Side-chain changes in a minibinder designed against holo-[acyl-carrier-protein] synthase

The target was holo-[acyl-carrier-protein] synthase from Lentisphaerota.

Target sequence: MIAGVGTDIVEISRIKEMLEKSGDSFIERIFTEKERTEAVKRKNSPEYFAGRWAVKEALSKALGCGIGASCEWKNIETLNNGDGKPGTILSGKALEAAARLEVAKVHVSISHEKDYACAFIVLEN

Starting binder sequence: QDFVEEVRQRLRQRAFELLEEVKDSGIPGSRRLRRQLRFLFRQIEDASPSQMESVEDVLQDIVDDFRREERARRRHQ

Backbone model:
């Protein structure tokens, strides 16, 4: 059954501006250590960060937890697995929300074009 | 020696033992609890130390749910 659905679209230029203005401070607040390590392998591309940002937003919507008071940015970590597909690790309030929804699988798809990145989430219970 | 891997192994073992106990229990909620436990197995494999703390908390919630359903079943036998 579907326990939740979420989507988010992010302008890559917005992420690029944050990287230019705040650099490490922005990255350290939003992305986990493992996401940052993976990003370095991608030359810290704005596209990479935009995709992971979109997942965090979309997954928080699907969980109904909202980033801020309920969920934190780092509660949702997305890394490429060995076959190149994104996989998520949840913690904190995001994991608690997934448990309350009886989530058995998190399906993640990330796409980006020239100017945008988007994420699509399906929570299966 | 990596103590993180020791913690991961202990959580994995706890989740496995609970999974087997739920399978053997015959409670109505067995399928739901087994699906939740399989989801936690996937979280454990890639979790950092702080993420494993979250897994432990959720695992305890699942234990509490299982015990509640076990008690309810025994009252109706």
């Amino acid at each position: 059954m579907i326990a939740g659905v979420g989507t988010d679209i992010v302008e890559i230029s917005r992420i690029k501006e944050m990287l230019e203005k705040s650099g490490d401070s922005f990255i350290e607040r939003i992305f986990t250590e493992k996401e940052r390590t993976e990003a370095v392998k991608r030359k810290n591309s704005p596209e990479y960060f935009a995709g992971r940002w979109a997942v965090k937003e979309a997954l928080s919507k699907a969980l109904g937890c909202g980033i801020g008071a309920s969920c934190e940015w780092k509660n949702i970590e997305t890394l490429n697995n060995g076959d190149g597909k994104p996989g998520t690790i949840l913690s904190g309030k995001a994991l608690e929300a997934a448990a309350r929804l009886e989530v058995a699988k998190v399906h993640v798809s990330i796409s980006h074009e020239k100017d945008y990145a988007c994420a699509f989430i399906v929570l299966e219970n | 020696q990596d103590f993180v891997e020791e913690v991961r192994q202990r959580l994995r073992q706890r989740a496995f033992e609970l999974l087997e106990e739920v399978k053997d229990s015959g409670i109505p909620g067995s399928r739901r609890l087994r699906r939740q436990l399989r989801f936690l197995f996937r979280q454990i494999e890639d979790a950092s130390p702080s993420q494993m703390e979250s897994v432990e908390d959720v695992l305890q919630d699942i234990v509490d749910d299982f015990r509640r359903e076990e008690r309810a079943r025994r009252r109706h036998q």

All structures and changes in binding described here were computational predictions, not laboratory measurements.

The first mutant combined R42E and S54D in the starting binder, which served as the current lead. R42 had hydrogen-bonded to the backbone of target A104, while S54 lay against target S91 and bonded to the backbone of G92. Relative to the lead, predicted affinity was lowered. D54 kept the serine's contacts, but E42 only grazed A104. Glutamate cannot donate a hydrogen bond as arginine does, which may explain the loss, although the added negative charge could also have mattered.

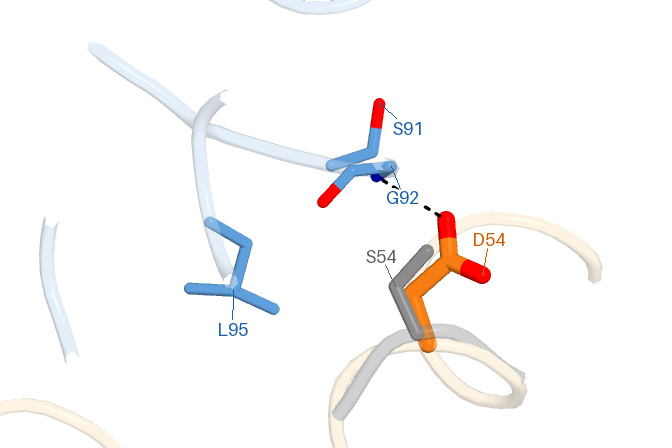
S54D beside target S91, G92 and L95, with the old side chain in gray, the new one in orange and the target's residues in blue. In every panel, a dashed line is a polar contact in that particular model; the text goes by what most predictions agree on, which may be fewer bonds.

The next mutant carried R35S, F39Y, Q43F and S54Y. Binder R35 had rested on target A104, formed a salt bridge with E124 and bonded to the N125 backbone. F39 had lain across target V103, A104 and V106, Q43 had bonded to the L90 backbone, and S54 had met S91 and G92. Predicted binding deteriorated sharply versus the current lead. No reliable pose emerged, so the cause could not be located, though serine and phenylalanine could hardly have reproduced the polar contacts of R35 and Q43.

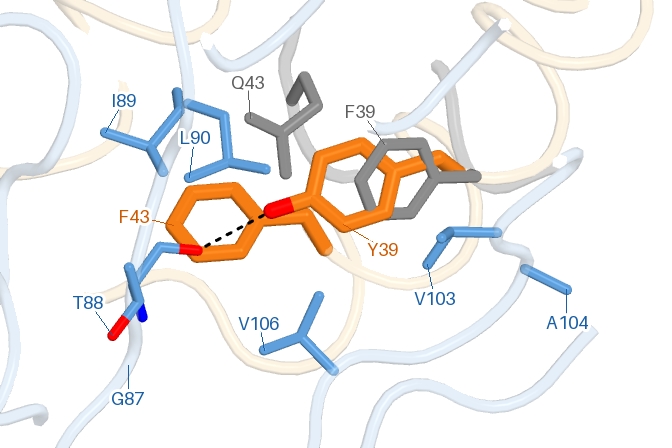
F39Y and Q43F with target G87, T88, I89, L90, V103, A104 and V106.

R35L and Q43Y replaced the binder's arginine at target E124 and its glutamine at the L90 backbone. Predicted binding by this mutant trailed far behind that of the current lead, and its placement was uncertain. Leucine cannot form a salt bridge, and tyrosine would hold its polar group farther out than glutamine, so both contacts were plausibly lost.

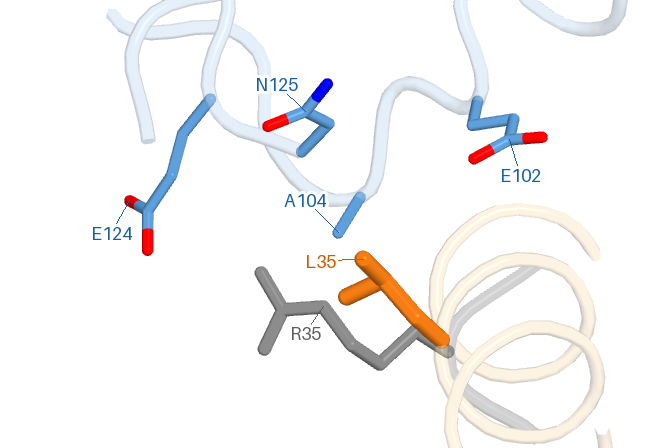
R35L, overlaid on the lead's pose, near target E102, A104, E124 and N125.

Another mutant joined R35L and Q43Y to R32N and Q51I. Binder R32 had formed a salt bridge with target E102, and Q51 had hydrogen-bonded to target E77 while resting on I89 and S91. Relative to the current lead, modelled affinity was greatly lowered, with no dependable pose. Because R35L and Q43Y had already fared this way together, little could be learned about the added changes.

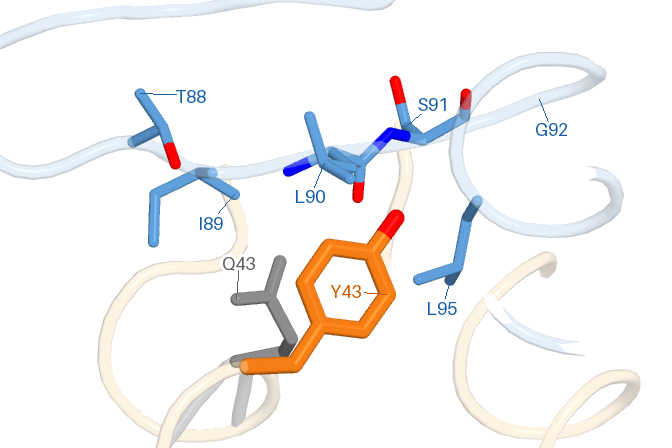
Q43Y, overlaid on the lead's pose, near target T88, I89, L90, S91, G92 and L95.

R35F, D46E, Q51H and S54H came next. Besides the residues facing target E124, E77 and S91, these altered binder D46, a loop residue that touched target I89 and made a backbone hydrogen bond to K34. Computed binding deteriorated severely versus the current lead, and the complex could not be modelled with confidence. Rings in place of Q51 and S54 may have crowded the target's loop at S91, and F35 offered E124 no charge.

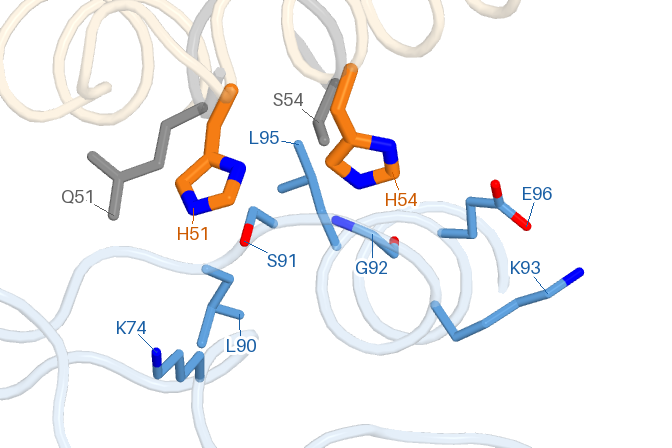
Q51H and S54H, overlaid on the lead's pose, near target K74, L90, S91, G92, K93, L95 and E96.

R35H was paired with V58W, which replaced a valine on the binder's third helix that had leaned on target L95. Predicted binding by this mutant fell well short of the current lead's, and no clear arrangement was found. Histidine, shorter than arginine and mostly neutral, was probably a poor partner for target E124. The effect of tryptophan's bulk could not be separated from this.

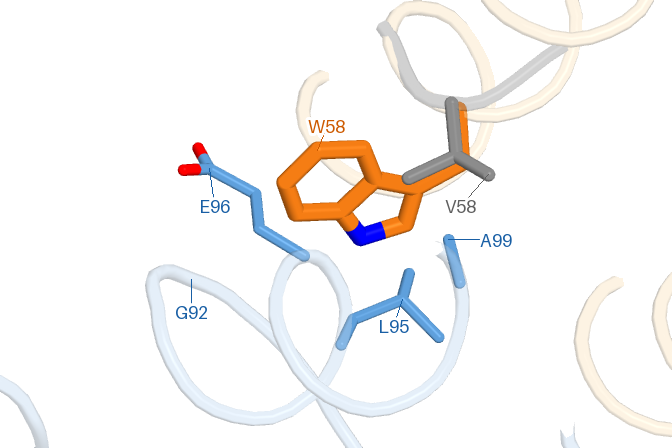
V58W, overlaid on the lead's pose, near target G92, L95, E96 and A99.

The following mutant combined R35M, Q36L, S48Y and Q51W. Binder Q36 had bonded to the backbone of target A99 and touched E102, S48 had only brushed K34, and R35 and Q51 had engaged E124 and E77. Relative to the current lead, expected affinity was much lower, and the pose was unresolved. Methionine and leucine supply nonpolar surface but presumably could not replace the polar bonds of R35 and Q36.

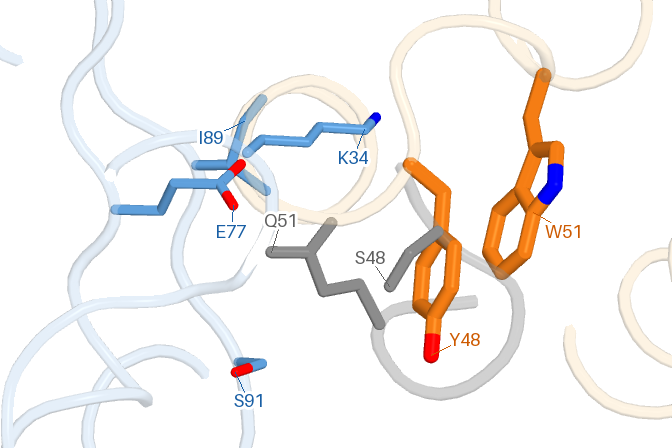
Q51W and S48Y, overlaid on the lead's pose, near target K34, E77, I89 and S91.

F39M, Q51F, S54D and V58A altered the binder's contacts with the target's V103 to V106 strand region, E77, S91 and L95, respectively. Predicted binding deteriorated greatly versus the current lead, leaving no trustworthy pose. S54D had been compatible with the original pose earlier, so suspicion fell more on reduced packing at positions 39 and 58 or on the missing amide at 51.

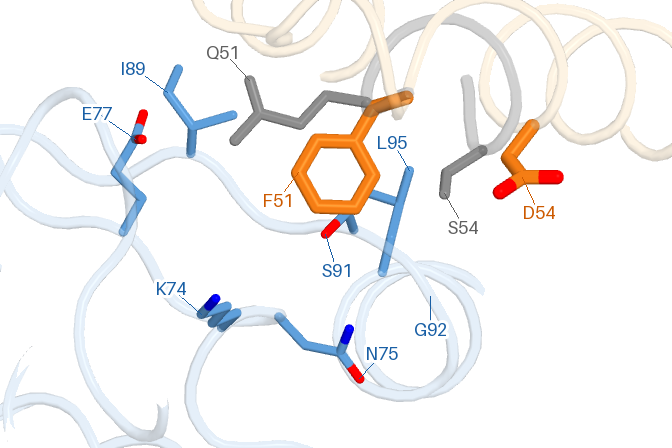
Q51F and S54D, overlaid on the lead's pose, near target K74, N75, E77, I89, S91, G92 and L95.

Q51V and S54T changed the two binder residues that rested on target S91 and bonded to E77 and G92. Modelled binding by this mutant lagged far behind that of the current lead, without a settled pose. Valine cannot hydrogen-bond to E77, and although threonine keeps a hydroxyl, both new residues branch close to the backbone and are less favorable in a helix. Either effect could have contributed.

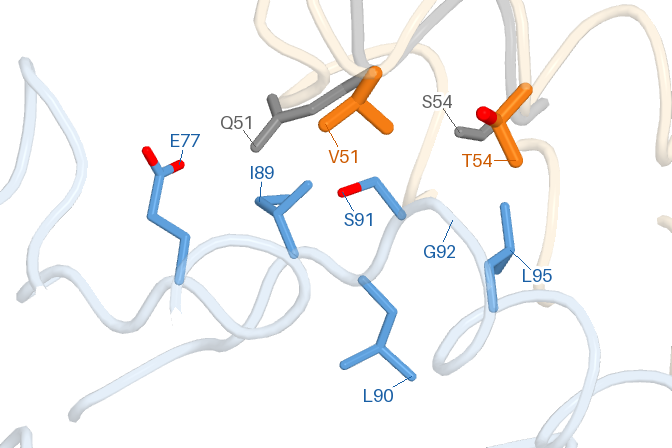
S54T and Q51V, overlaid on the lead's pose, near target E77, I89, L90, S91, G92 and L95.

R35I and F39L replaced the binder residues that had flanked target A104 and reached E124 and V106. Relative to the current lead, predicted affinity was neither clearly raised nor lowered, and the changes were not kept. The binder adopted a different pose, with I35 against target A99 and L39 against L95, A98 and A99. This nonpolar patch on the target's helix apparently compensated for the lost contacts, so the result did not show that the original pose could spare R35.

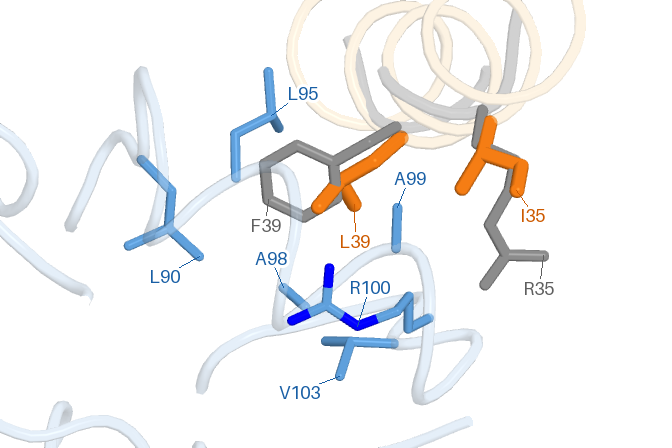
F39L and R35I near target L90, L95, A98, A99, R100 and V103, with the earlier binder overlaid on the mutant's pose.

R35I was then combined with Q36E, D46Q and V58F, at binder positions that had contacted target E124, A99 and E102, K34 and I89, and L95, in that order. Computed binding deteriorated markedly versus the current lead, and no pose could be assigned. E36 would have put a negative charge beside target E102, and the alternative pose seen with I35 may have required L39.

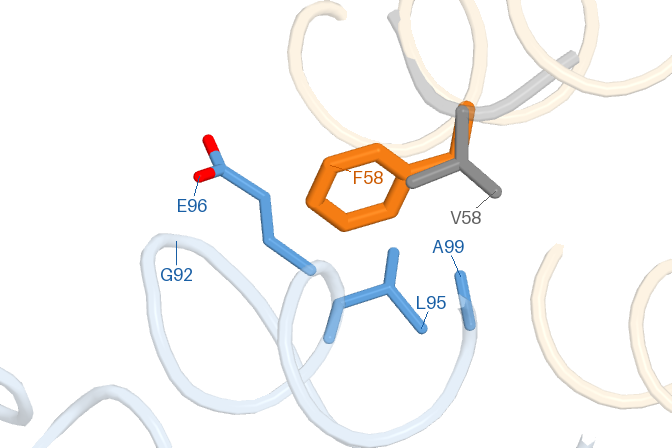
V58F, overlaid on the lead's pose, near target G92, L95, E96 and A99.

Q51I and S54Y returned to the binder pair beside target E77, S91 and G92. Predicted binding by this mutant was far weaker than that of the current lead, and its position was ill defined. Isoleucine could not bond to E77, and tyrosine may have been too large for the serine's place. Every replacement of Q51 had accompanied a large predicted loss, though none was made alone.

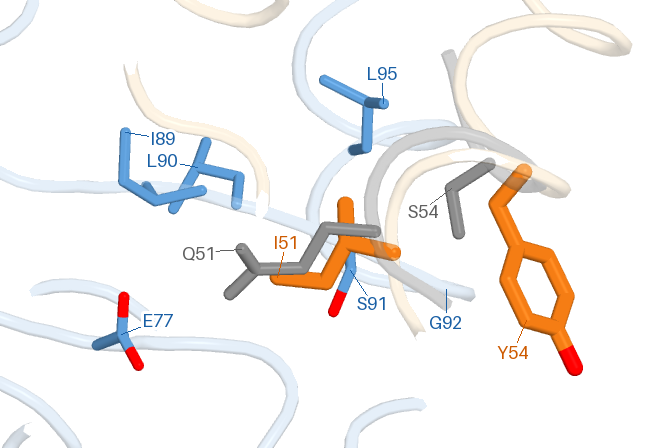
Q51I and S54Y, overlaid on the lead's pose, near target E77, I89, L90, S91, G92 and L95.

R42K and Q43F changed neighboring binder residues that had bonded to the backbones of target A104 and L90. Relative to the current lead, modelled affinity was steeply lowered, with no convincing pose. Lysine preserved the charge, and even R42E had allowed a pose, so Q43F was the likelier cause. Its ring cannot hydrogen-bond to the target's strand as an amide does.

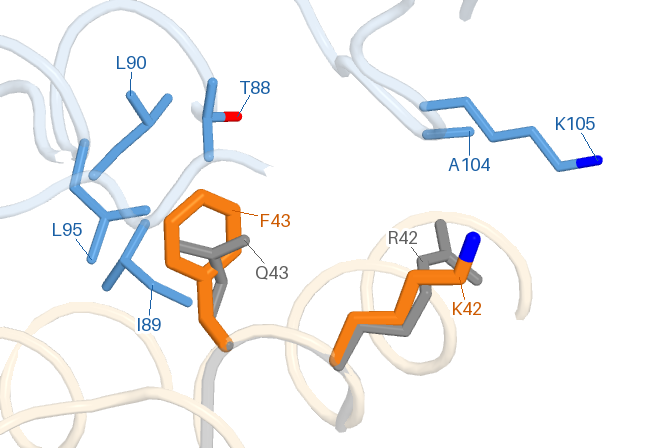
Q43F and R42K, overlaid on the lead's pose, near target T88, I89, L90, L95, A104 and K105.

D57R and D65K replaced two aspartates on the binder's third helix, neither of which had a steady contact with the target. Predicted binding improved greatly over the current lead, and this mutant took its place. K65 formed a salt bridge with target E102, while R57 lightly touched E96. The reversals probably turned repulsion from these glutamates into attraction while sparing the established contacts, though their separate shares were unknown.

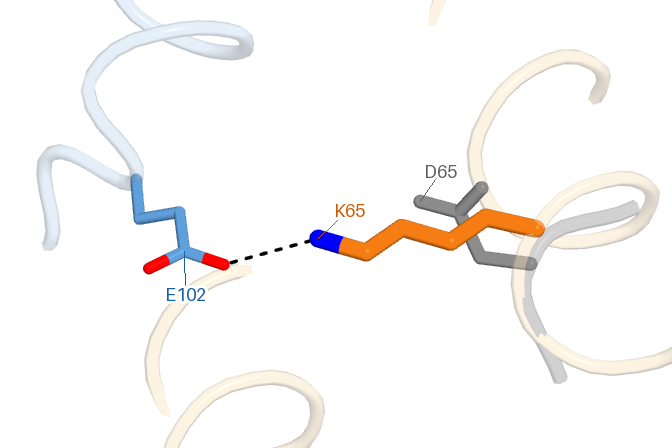
D65K with target E102.

The new lead received R32Q, L40I, D46N and V58Y. Binder R32 had paired with target E102, L40 had grazed L95, D46 had made its backbone bond to K34, and V58 had rested on L95 and E96. Predicted binding by this mutant trailed that of the current lead. Q32 traded the salt bridge for a bond to the E102 backbone, I40 made no lasting contact, and N46 kept the K34 bond and touched I89. Y58 lay on target L95 and A99, and binder F39 gained contact with L95, but Q36 lost its bond to A99. The extra packing apparently did not repay the lost salt bridge and Q36 bond.

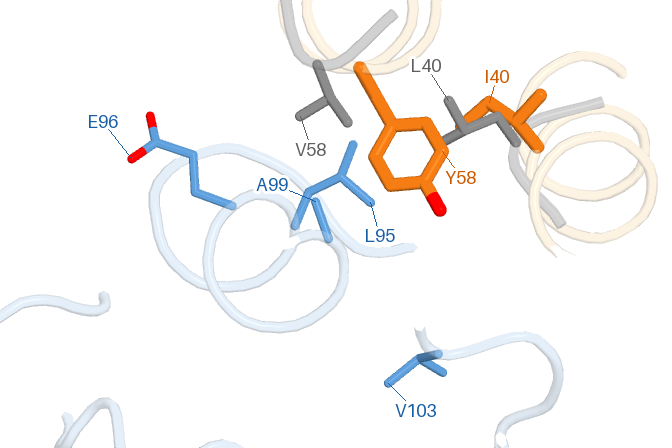
V58Y and L40I with target L95, E96, A99 and V103.

R32K, V55A, D61I and I62L were also made on the lead carrying R57 and K65. Binder R32 had bridged to target E102, V55 had skimmed L95, and D61 and I62 had no persistent target contacts. Relative to the current lead, predicted affinity was raised, and the changes were kept. K32 retained the salt bridge, A55 still skimmed L95, I61 brushed E96, and L62 remained out of contact. These contacts did little to explain the gain. Removing another aspartate near target E96 may have helped, as may the helix preference of alanine and leucine.

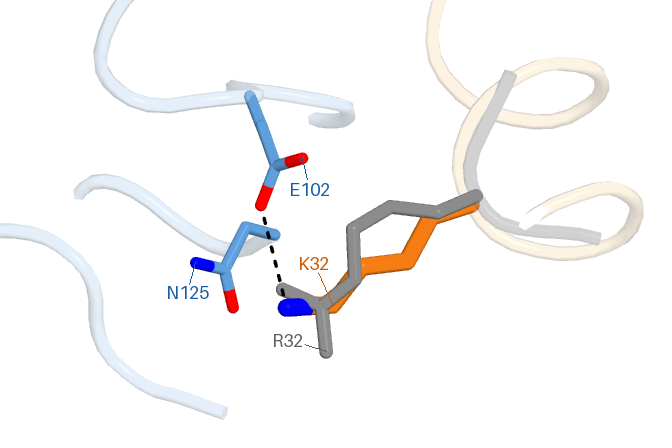
R32K with target E102 and N125.

This mutant was the best design overall and was predicted to bind far better than the starting binder. It carried R32K, V55A, D57R, D61I, I62L and D65K. In its confidently modelled interface, R57 formed a salt bridge with target E96, and Q43 bonded to the backbones of both T88 and L90.

Final binder sequence: QDFVEEVRQRLRQRAFELLEEVKDSGIPGSRKLRRQLRFLFRQIEDASPSQMESAERVLQILVDKFRREERARRRHQ

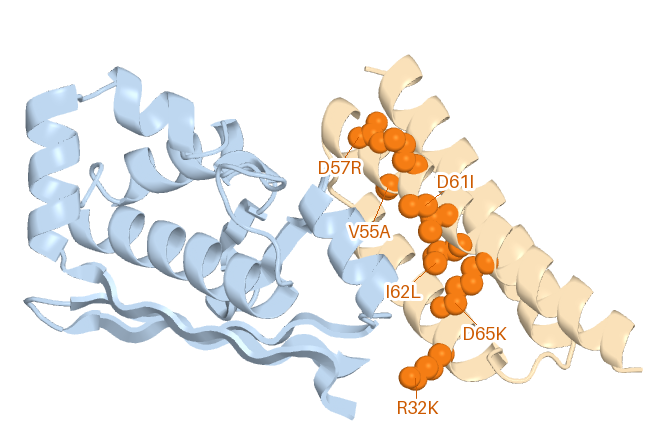
The final complex, with the target in pale blue, the binder in pale orange and the side chains that differ from the start as orange spheres.

For this target, the predictions favored positive side chains facing its exposed glutamates: lysine or arginine at binder position 32 and lysine at 65 for E102, arginine at 57 for E96, and arginine at 35 for E124. They also favored retaining binder Q36 and Q43 for bonds to the target's backbone, Q51 for target E77, a small S54 against S91 and G92, and the backbone bond from D46 to K34. Nonpolar contact was carried by binder F39 on target V103, A104 and V106, and by V58 on L95. The predictions disfavored acidic residues near the target's glutamates, aromatic rings at 43 and 54, replacement of Q51, and loss of R35, which was tolerated only alongside F39L in a different pose. Since every mutant combined changes, these preferences remain inferences, but the predicted gains came from complementing the target's charge around an intact set of central contacts.